The target is the flagellar secretion chaperone FliS, from an unclassified member of the Cyanobacteriota: MNQYAPYVNTYKNQRVETASPETLIIMLYDGAIRFLNVAKSAQADGDIETFHNHVVKAQRIVFELMASLDMEIGGEVAGNLYRLYDYLHSQLIQADLKTNVLLLDEVQTHLRELRDSWQQAIEISKKGESASGQASDQNDSAQGSRSGNVYSA

The starting design is a 67-residue minibinder: MTRRERFERRYRRVVAKLRARIADAASDRERNLLLRYLMVARLARNNPDPDSPFVVLFDQVERAVER

This is the structural model for those sequences.
């Protein structure tokens, strides 16, 4: 049943050889977002098999993000992040069952928010080491960060 | 002082403490945990709706670093 673990490990090993642990999380987010882009294009073309296969690939990455949480030392924060990822995983299952691209868009929006916040955390953690990190915030998520309506939608 | 202004003061204090603890982290596991706390702080700042689960998560991070 769990034949996925060897494939994920091989995939991760090719990326992990030179990547820091925090960069691996970025790669997982980016991979899931990319698979969902492919799934949306496939659905638009009527290619249900490619749609399904890529939604499943994104589901596996979200599971890997859940597995990346350190539940032994991460306490209640790790538990609540786990529940958030579990919600996203459930939404991907529903999107696959219903062939519903709007649910994929919702999951992608959340994955981008998580990825961007993780990347910002990495950059903030390095500002004491490097003074040149501030200028890159000019992309200033002004258009994309009005997620205050996430709960009202 | 508004709720947003109070949150921004808490946010800056929490971020400063997290950066110091990340600099002193003894292991990659501890460093990764502290980075996740910092990610939660950013999520809460980027999603200031008081009903957001990120605000509740931020409260938990704040208590963890102020101990």
């Amino acid at each position: 049943m769990n034949q996925y673990a060897p494939y994920v490990n091989t995939y991760k090993n090719q990326r992990v050889e030179t990547a820091s642990p925090e960069t691996l999380i970025i790669m997982l987010y980016d991979g899931a977002i990319r698979f969902l882009n492919v799934a949306k294009s496939a659905q638009a073309d009527g290619d249900i098999e490619t749609f399904h296969n890529h939604v499943v690939k994104a589901q596996r990455i979200v599971f890997e993000l859940m597995a990346s949480l350190d539940m032994e030392i991460g306490g209640e924060v790790a538990g609540n992040l786990y529940r958030l990822y579990d919600y996203l995983h459930s939404q991907l299952i529903q999107a696959d069952l219903k062939t519903n691209v709007l649910l994929l868009d919702e999951v992608q929006t959340h994955l981008r928010e998580l990825r961007d916040s993780w990347q910002q955390a990495i950059e903030i953690s390095k500002k004491g080491e490097s003074a040149s990190g501030q200028a890159s915030d000019q992309n200033d998520s002004a258009q994309g960060s009005r997620s205050g309506n996430v709960y009202s939608a | 002082m508004t709720r947003r202004e109070r949150f921004e003061r808490r946010y800056r204090r929490v971020v400063a403490k997290l950066r110091a603890r990340i600099a002193d982290a003894a292991s990659d596991r501890e460093r990764n945990l502290l980075l996740r706390y910092l990610m939660v702080a950013r999520l809460a700042r980027n999603n200031p709706d008081p009903d957001s689960p990120f605000v509740v998560l931020f409260d938990q991070v704040e208590r963890a670093v102020e101990r």

The site is mostly helical. On the target, V77, L81, L114 and W118 offer nonpolar surface, flanked by a stretch from S117 to S125 and an acidic loop carrying D70 and E72. The binder lays its second helix across this site, with support from its first and third.

All structures and outcomes here come from computation, not experiment. Substitutions are always in the binder, and each design is made from and compared with the incumbent, the best so far.

## Design 1

Would R19N, D28S, R42E and L43V be a step backward for this binder?

Yes, predicted binding worsens sharply. Position 19 loses its hydrogen bond to the target's I124 backbone, and position 42 its bond to Q120. V43 bonds to target S117 through its backbone but gives up leucine's packing against L114. Position 28 makes no steady contact either way. The blame cannot be divided, and the starting design remains the incumbent.

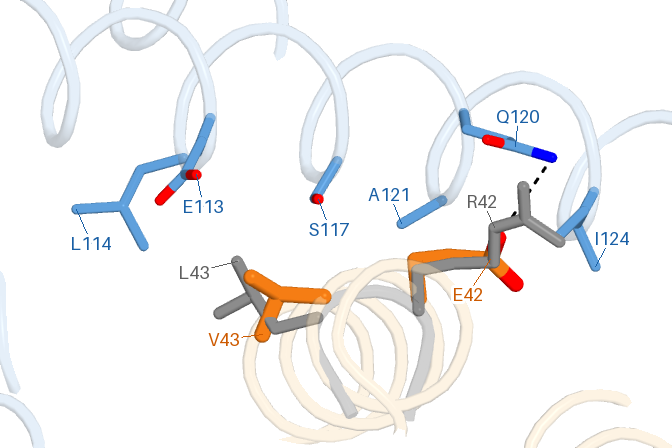
R42E and L43V near target L114, S117 and Q120, with old side chains gray, new ones orange and target residues blue. In every panel, a dashed line is a polar contact in that particular model; only those that persist from model to model count as bonds in the text.

## Design 2

What is the verdict on N32F: a help, a hindrance, or neither?

A help, the model predicts. On helix 2, asparagine only grazes target W118, whereas phenylalanine rests against P21, E22, I25 and W118. A broad nonpolar ring probably covers this patch better than a small amide can. N32F acts alone, so it earns the credit and joins the incumbent.

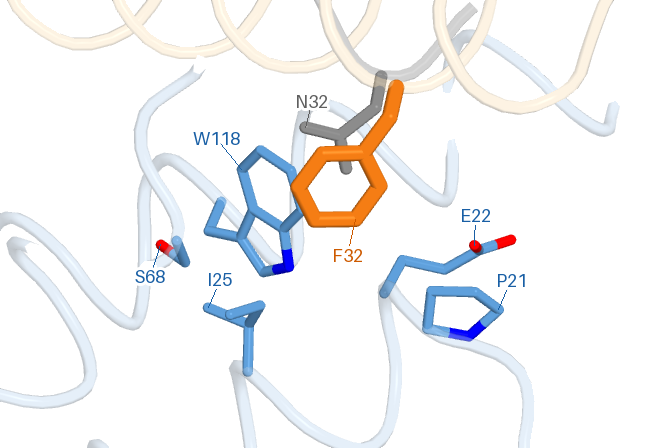
N32F beside target P21, E22, I25 and W118.

## Design 3

Should I expect R19M, R31L and N47H to boost binding?

No, expect a steep decline, with no reliable bound arrangement. In the incumbent, R19 lies against target I124, R31 forms a salt bridge with E22, and the loop residue N47 brushes E113. Leucine cannot form that bridge, which may contribute.

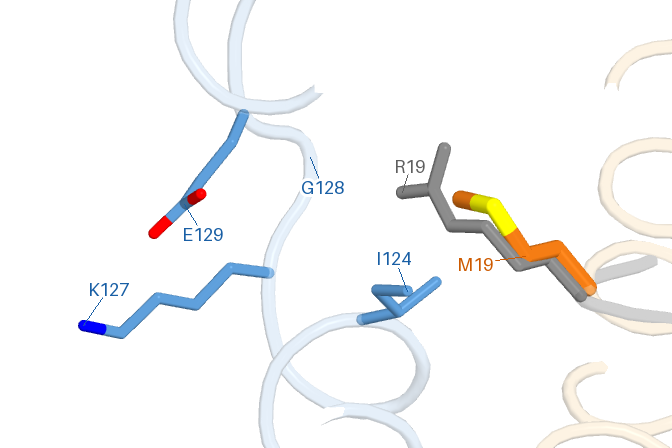
R19M overlaid on the earlier pose, near target I124, K127 and G128.

## Design 4

Would R12G, L35H and M39I set the binder back?

Yes, predicted binding falls so far that the model cannot place the binder with confidence. L35 and M39 both press on target W118, and polar histidine and branched isoleucine may fit there less well. R12 has no steady target contact, but glycine could destabilize helix 1.

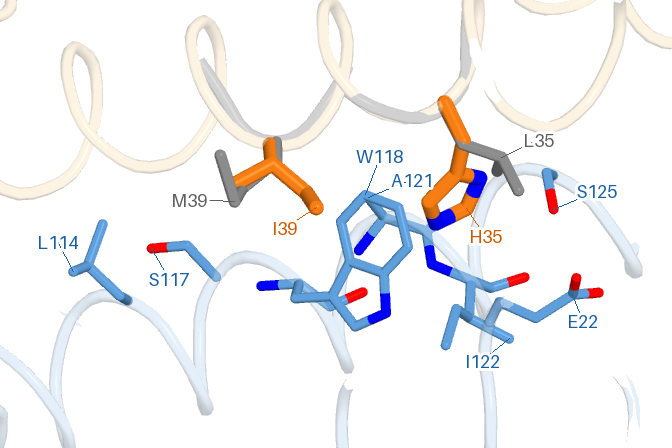
M39I and L35H overlaid on the earlier pose, around target E22, S117 and W118.

## Design 5

Are R42K, L43I and F54L a help, a hindrance, or neither?

A serious hindrance, by prediction. K42 touches only target Q120, without arginine's hydrogen bond, and I43 keeps S117 but loses E113 and L114. Although L54 settles against target L84, the binder shifts and its N46 loses bonds to S117 and Q120. Even conservative substitutions can together unsettle an interface.

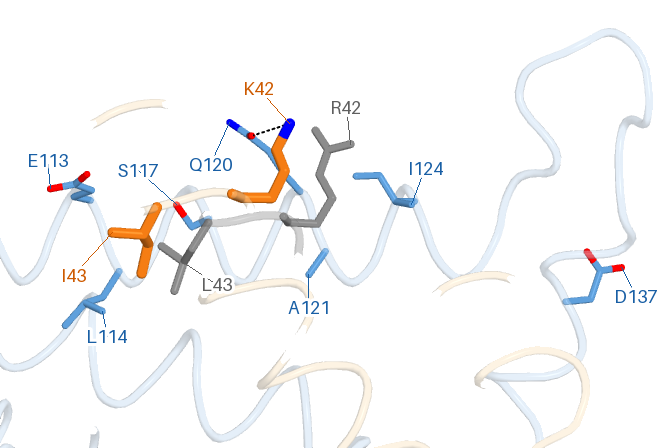
R42K and L43I near target E113, L114, S117 and Q120.

## Design 6

Should I expect stronger binding from Y37W, L38M and M39Y?

No, expect a major drop, and no convincing complex. All three positions are already engaged: Y37 with target V77, L38 with A121, I124 and S125, and M39 with L81, S117 and W118. Two larger aromatic side chains may crowd this stretch of helix 2.

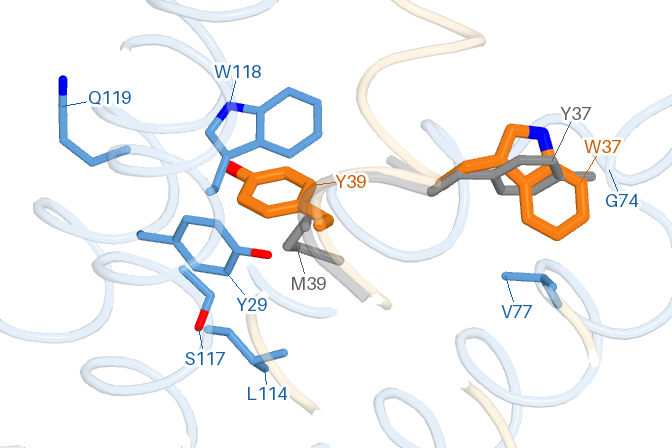
M39Y and Y37W overlaid on the earlier pose, near target V77, S117 and W118.

## Design 7

Would E8Y, V15I, Y37R and R42D be a step backward?

Yes, a long one in the model. On helix 1, Y8 skims target Y151 and I15 leans more fully on I124. However, R37 abandons target V77, and D42 trades a hydrogen bond with Q120 for one with S117. The binder moves, and its N46 loses both bonds to the target, so the losses seem to outweigh the added contacts.

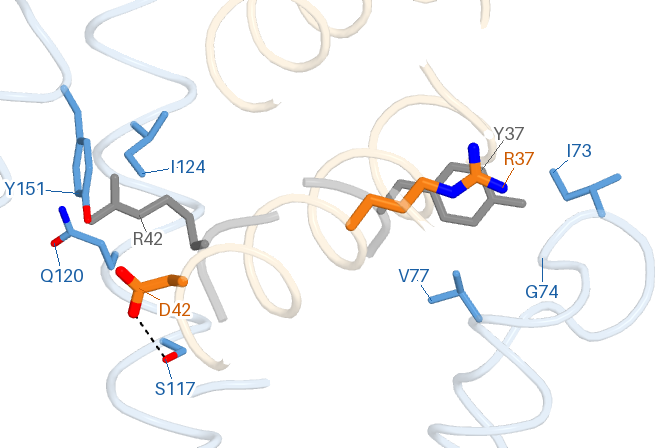
R42D and Y37R near target V77, S117 and Q120.

## Design 8

How would you judge R19F, R31H, P53I and L57S: help, hindrance, or neither?

A large predicted hindrance, leaving the binder's placement uncertain. Serine is probably too small to replace L57 against target V77 and N80, and mostly neutral histidine is a poor stand-in for R31 opposite E22. R19's contact with target I124 is also at stake, while P53 has no steady partner.

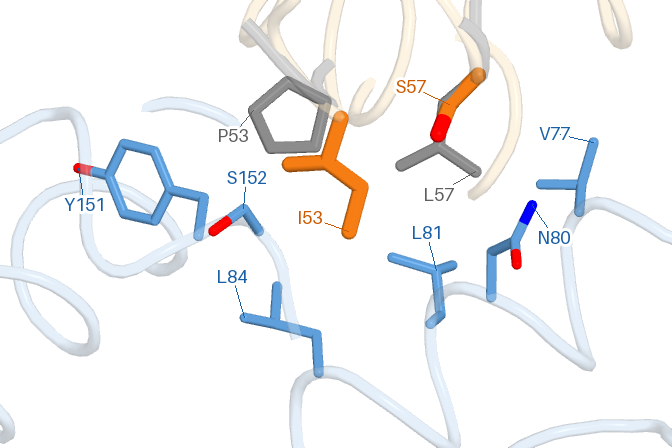
P53I and L57S overlaid on the earlier pose, near target V77, N80 and L84.

## Design 9

Should I expect L38I, V40A and N46Q to improve binding?

No, expect much weaker binding, without a dependable pose. The substitutions reshape the side chain against target A121, I124 and S125, shrink the one against L81, and lengthen the amide that bonds to S117 and Q120. Each looks mild, and the contacts do not reveal which matters.

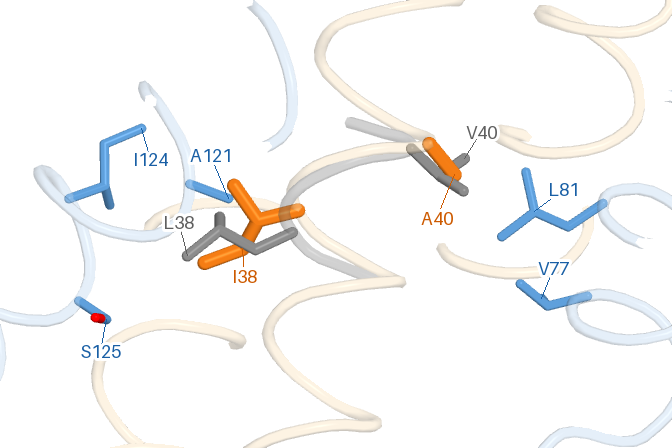
L38I and V40A near target L81, A121 and I124.

## Design 10

Would V15I, R29M, N46E and R63K cost the binder ground?

Yes, a great deal by prediction, and no trustworthy complex emerges. Methionine cannot keep R29's salt bridges to target D70 and E72, and E46 adds negative charge near an already acidic surface. Either may hurt. K63 keeps the charge that pairs with target E76, while position 15 starts with only a glancing contact to I124.

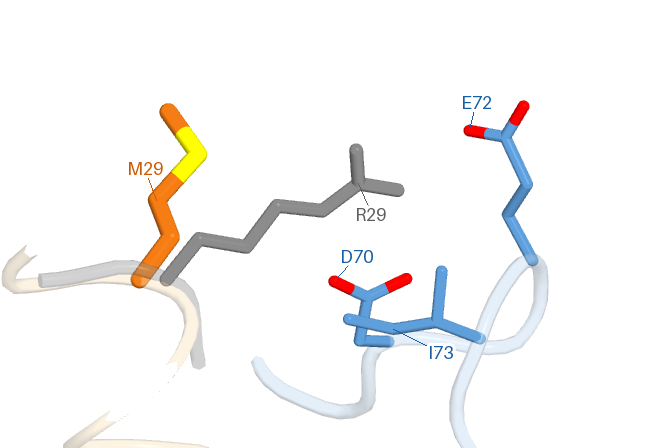
R29M overlaid on the earlier pose, beside target D70, E72 and I73.

## Design 11

Do L33V, L38D and L43F help, hinder, or do neither?

They hinder severely in the model. V33 adds target D70 and G74 to its contacts, and F43 reaches L84 while leaving S117. D38 retains only target A121, losing I124 and S125, and the binder shifts. A carboxylate probably suits that largely nonpolar patch badly, though it is not tested alone.

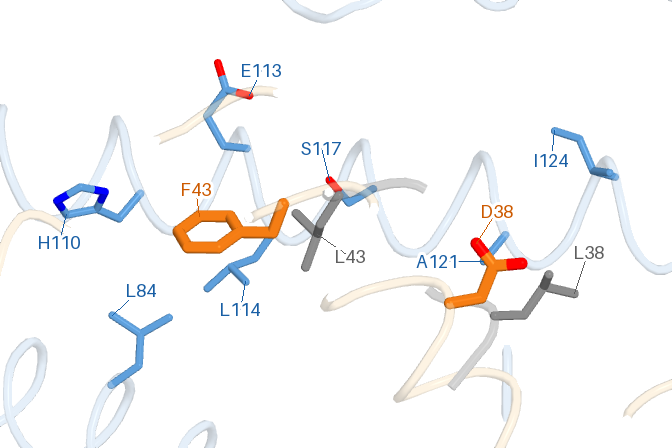
L43F and L38D near target L84, L114, A121 and I124.

## Design 12

Should I expect a boost from L33K, L35V and Y37F?

No, expect a sharp decline, with the binding pose left unresolved. Lysine brings charge to the contact with target I73, valine shortens the reach toward E22 and W118, and phenylalanine removes a hydroxyl near V77. Poorer packing is plausible, but no single cause stands out.

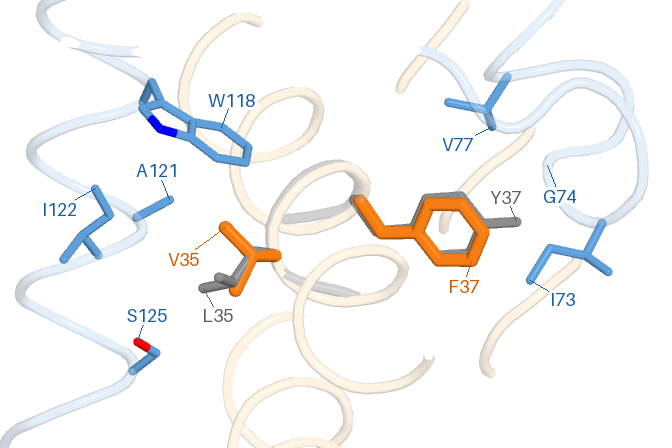
L35V and Y37F overlaid on the earlier pose, near target V77 and W118.

## Design 13

Would R36Q, F54Y and Q60D be a step backward?

No, a predicted step forward. Q36 gives up arginine's hydrogen bonds to target S68 but stays against L81 and W118. On helix 3, Y54 turns a marginal contact into packing on target L84 and H110, with a hydrogen bond to H110. D60 keeps the bond to target N80, despite sitting near the like-charged E76. Tyrosine's hydroxyl is an appealing explanation, but credit is shared, and all three enter the incumbent.

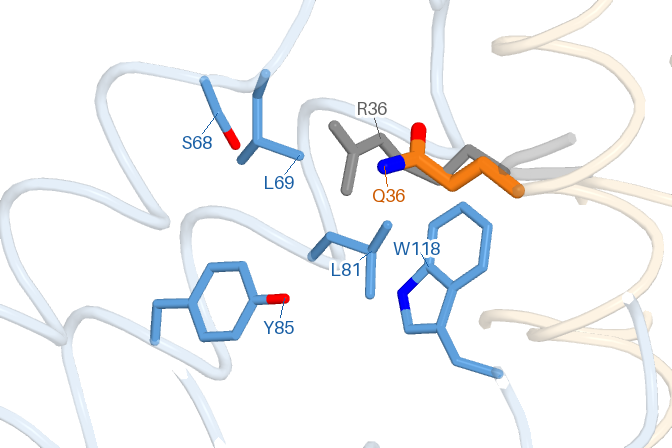
R36Q near target S68, L69, L81 and W118.

## Design 14

What is your verdict on F32H, Q36V and M39Y: help, hindrance, or neither?

A major hindrance, as modelled, with no assured placement. All three positions touch target W118. Histidine makes the ring at 32 smaller and more polar, valine shortens 36, and tyrosine may overfill methionine's space. M39Y also appears in design 6, which casts suspicion on it without isolating it.

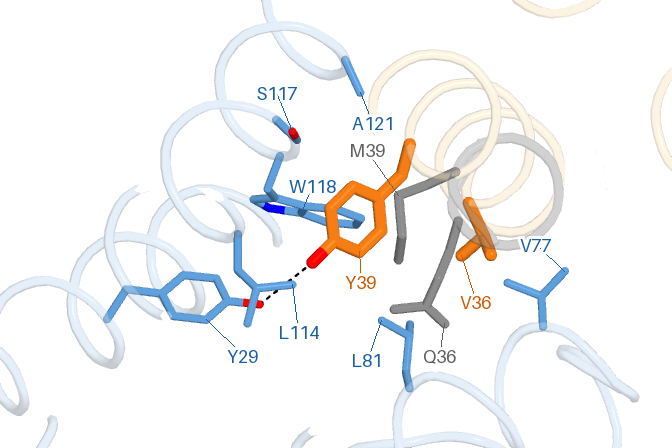
M39Y and Q36V near target L81, L114 and W118.

## Design 15

Should I expect Y37S to strengthen binding?

No, expect a decline. Tyrosine lies against target V77 and hydrogen bonds to the G74 backbone, whereas serine scarcely reaches V77 and loses the bond. Both have a hydroxyl, so the ring's size and reach probably make the difference.

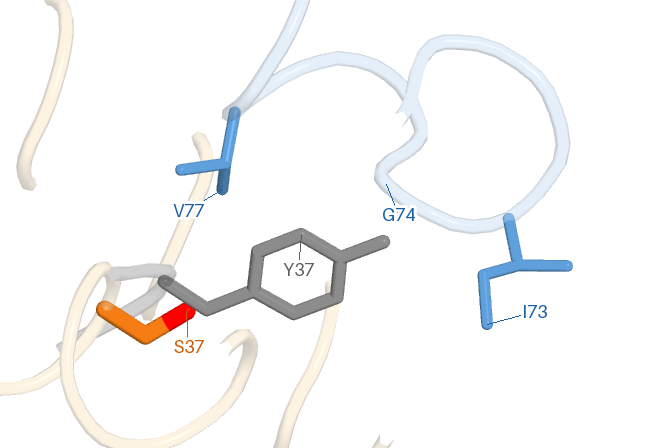
Y37S beside target I73, G74 and V77.

## Design 16

Would V56F be a setback?

No, the prediction is more like standing still. On helix 3, valine only brushes target N80, and phenylalanine finds no steady partner. Extra bulk seems to offer nothing at this edge, and V56 stays.

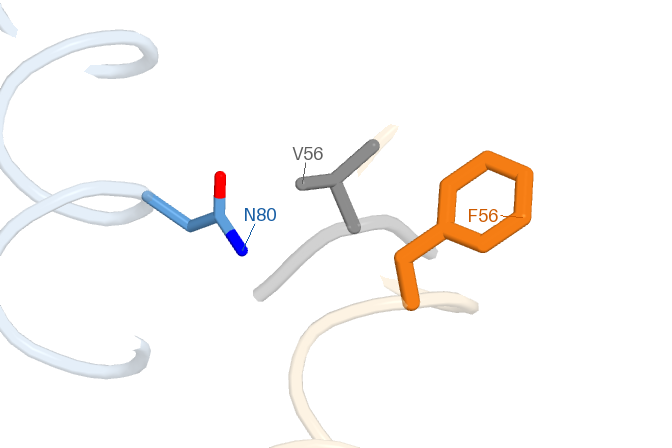
V56F near target N80.

## Design 17

Are F7L, V40I, R42V and L43A a help, a hindrance, or neither?

A predicted help. Position 7 remains off the interface, and I40 only grazes target V77 and L81. V42 still meets target S117 and Q120, without the hydrogen bond, while A43 keeps just a backbone bond to S117. Meanwhile, binder P53 gains target L84, and Y54 moves from L84 to E113 and L114. Smaller side chains may let helix 3 settle in, though the contacts do not establish this. All four substitutions join the incumbent.

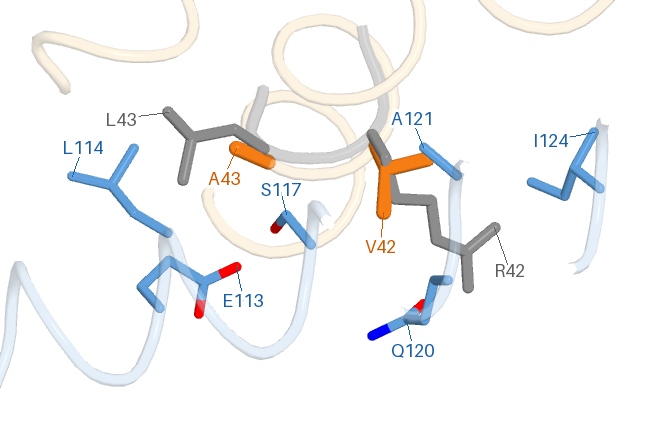
R42V and L43A near target L114, S117 and Q120.

## Design 18

Should I expect R19E to boost binding?

No, expect essentially no change. Glutamate loses the hydrogen bond to the target's I124 backbone but still lies against that residue. Neither the bond nor the positive charge appears essential in this binder, and the incumbent keeps R19.

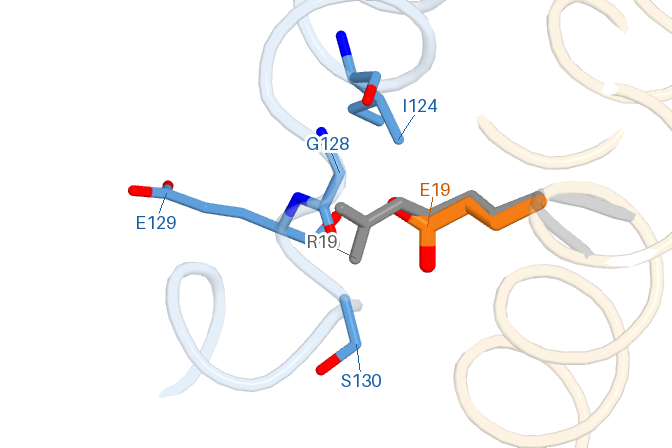
R19E near target I124 and G128, with the old binder overlaid on the new pose.

## Design 19

Would L33R, Y37L and P53L be a step backward?

Yes, predicted binding worsens. R33 gains a salt bridge to target D70 but loses G74, L37 still touches V77 without a ring, and L53 largely loses proline's contact with L84. The new bridge apparently cannot offset the other changes, so the incumbent stands.

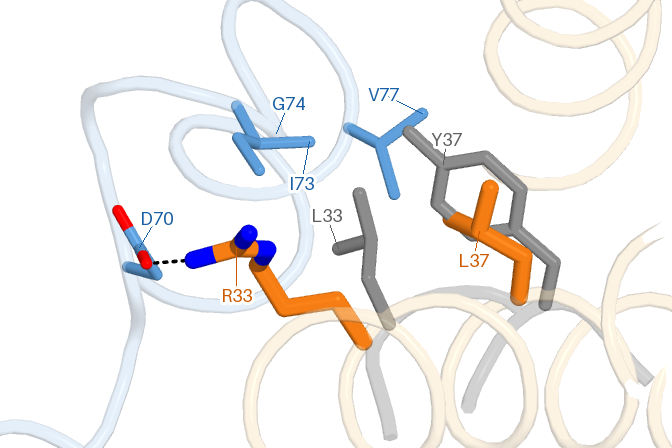
L33R and Y37L near target D70, I73 and V77.

## What the target wants

Design 17 is the best overall, predicted to bind far better than the start. It carries F7L, N32F, R36Q, V40I, R42V, L43A, F54Y and Q60D: MTRRERLERRYRRVVAKLRARIADAASDRERFLLLQYLMIAVAARNNPDPDSPYVVLFDDVERAVER

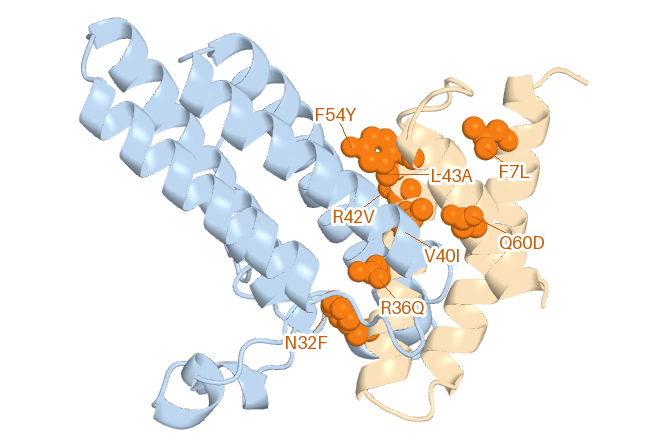
The final complex, with the target pale blue, the binder pale orange and side chains that differ from the start as orange spheres.

The predictions favor a largely nonpolar helix 2 against target W118 and its neighbors. The clearest evidence supports phenylalanine at binder position 32, covering target P21, I25 and W118, and tyrosine at 37, against V77. Binder L33, L35, L38, M39 and L57 supply further packing, while R29, R31 and R63 pair with the target's acidic residues. These are worth keeping, though they are only ever replaced in groups.

Two sets are favored as packages. One combines Q36 and D60 with Y54, which bonds to target H110. The other combines L7 and I40 with the small V42 and A43 facing target S117. Binder positions 19 and 56 tolerate the single substitutions tried there, without gain.

The predictions argue against serine at 37 and, less directly, against tyrosine at 39, a charge at 38, and removing the salt bridges at 29 and 31.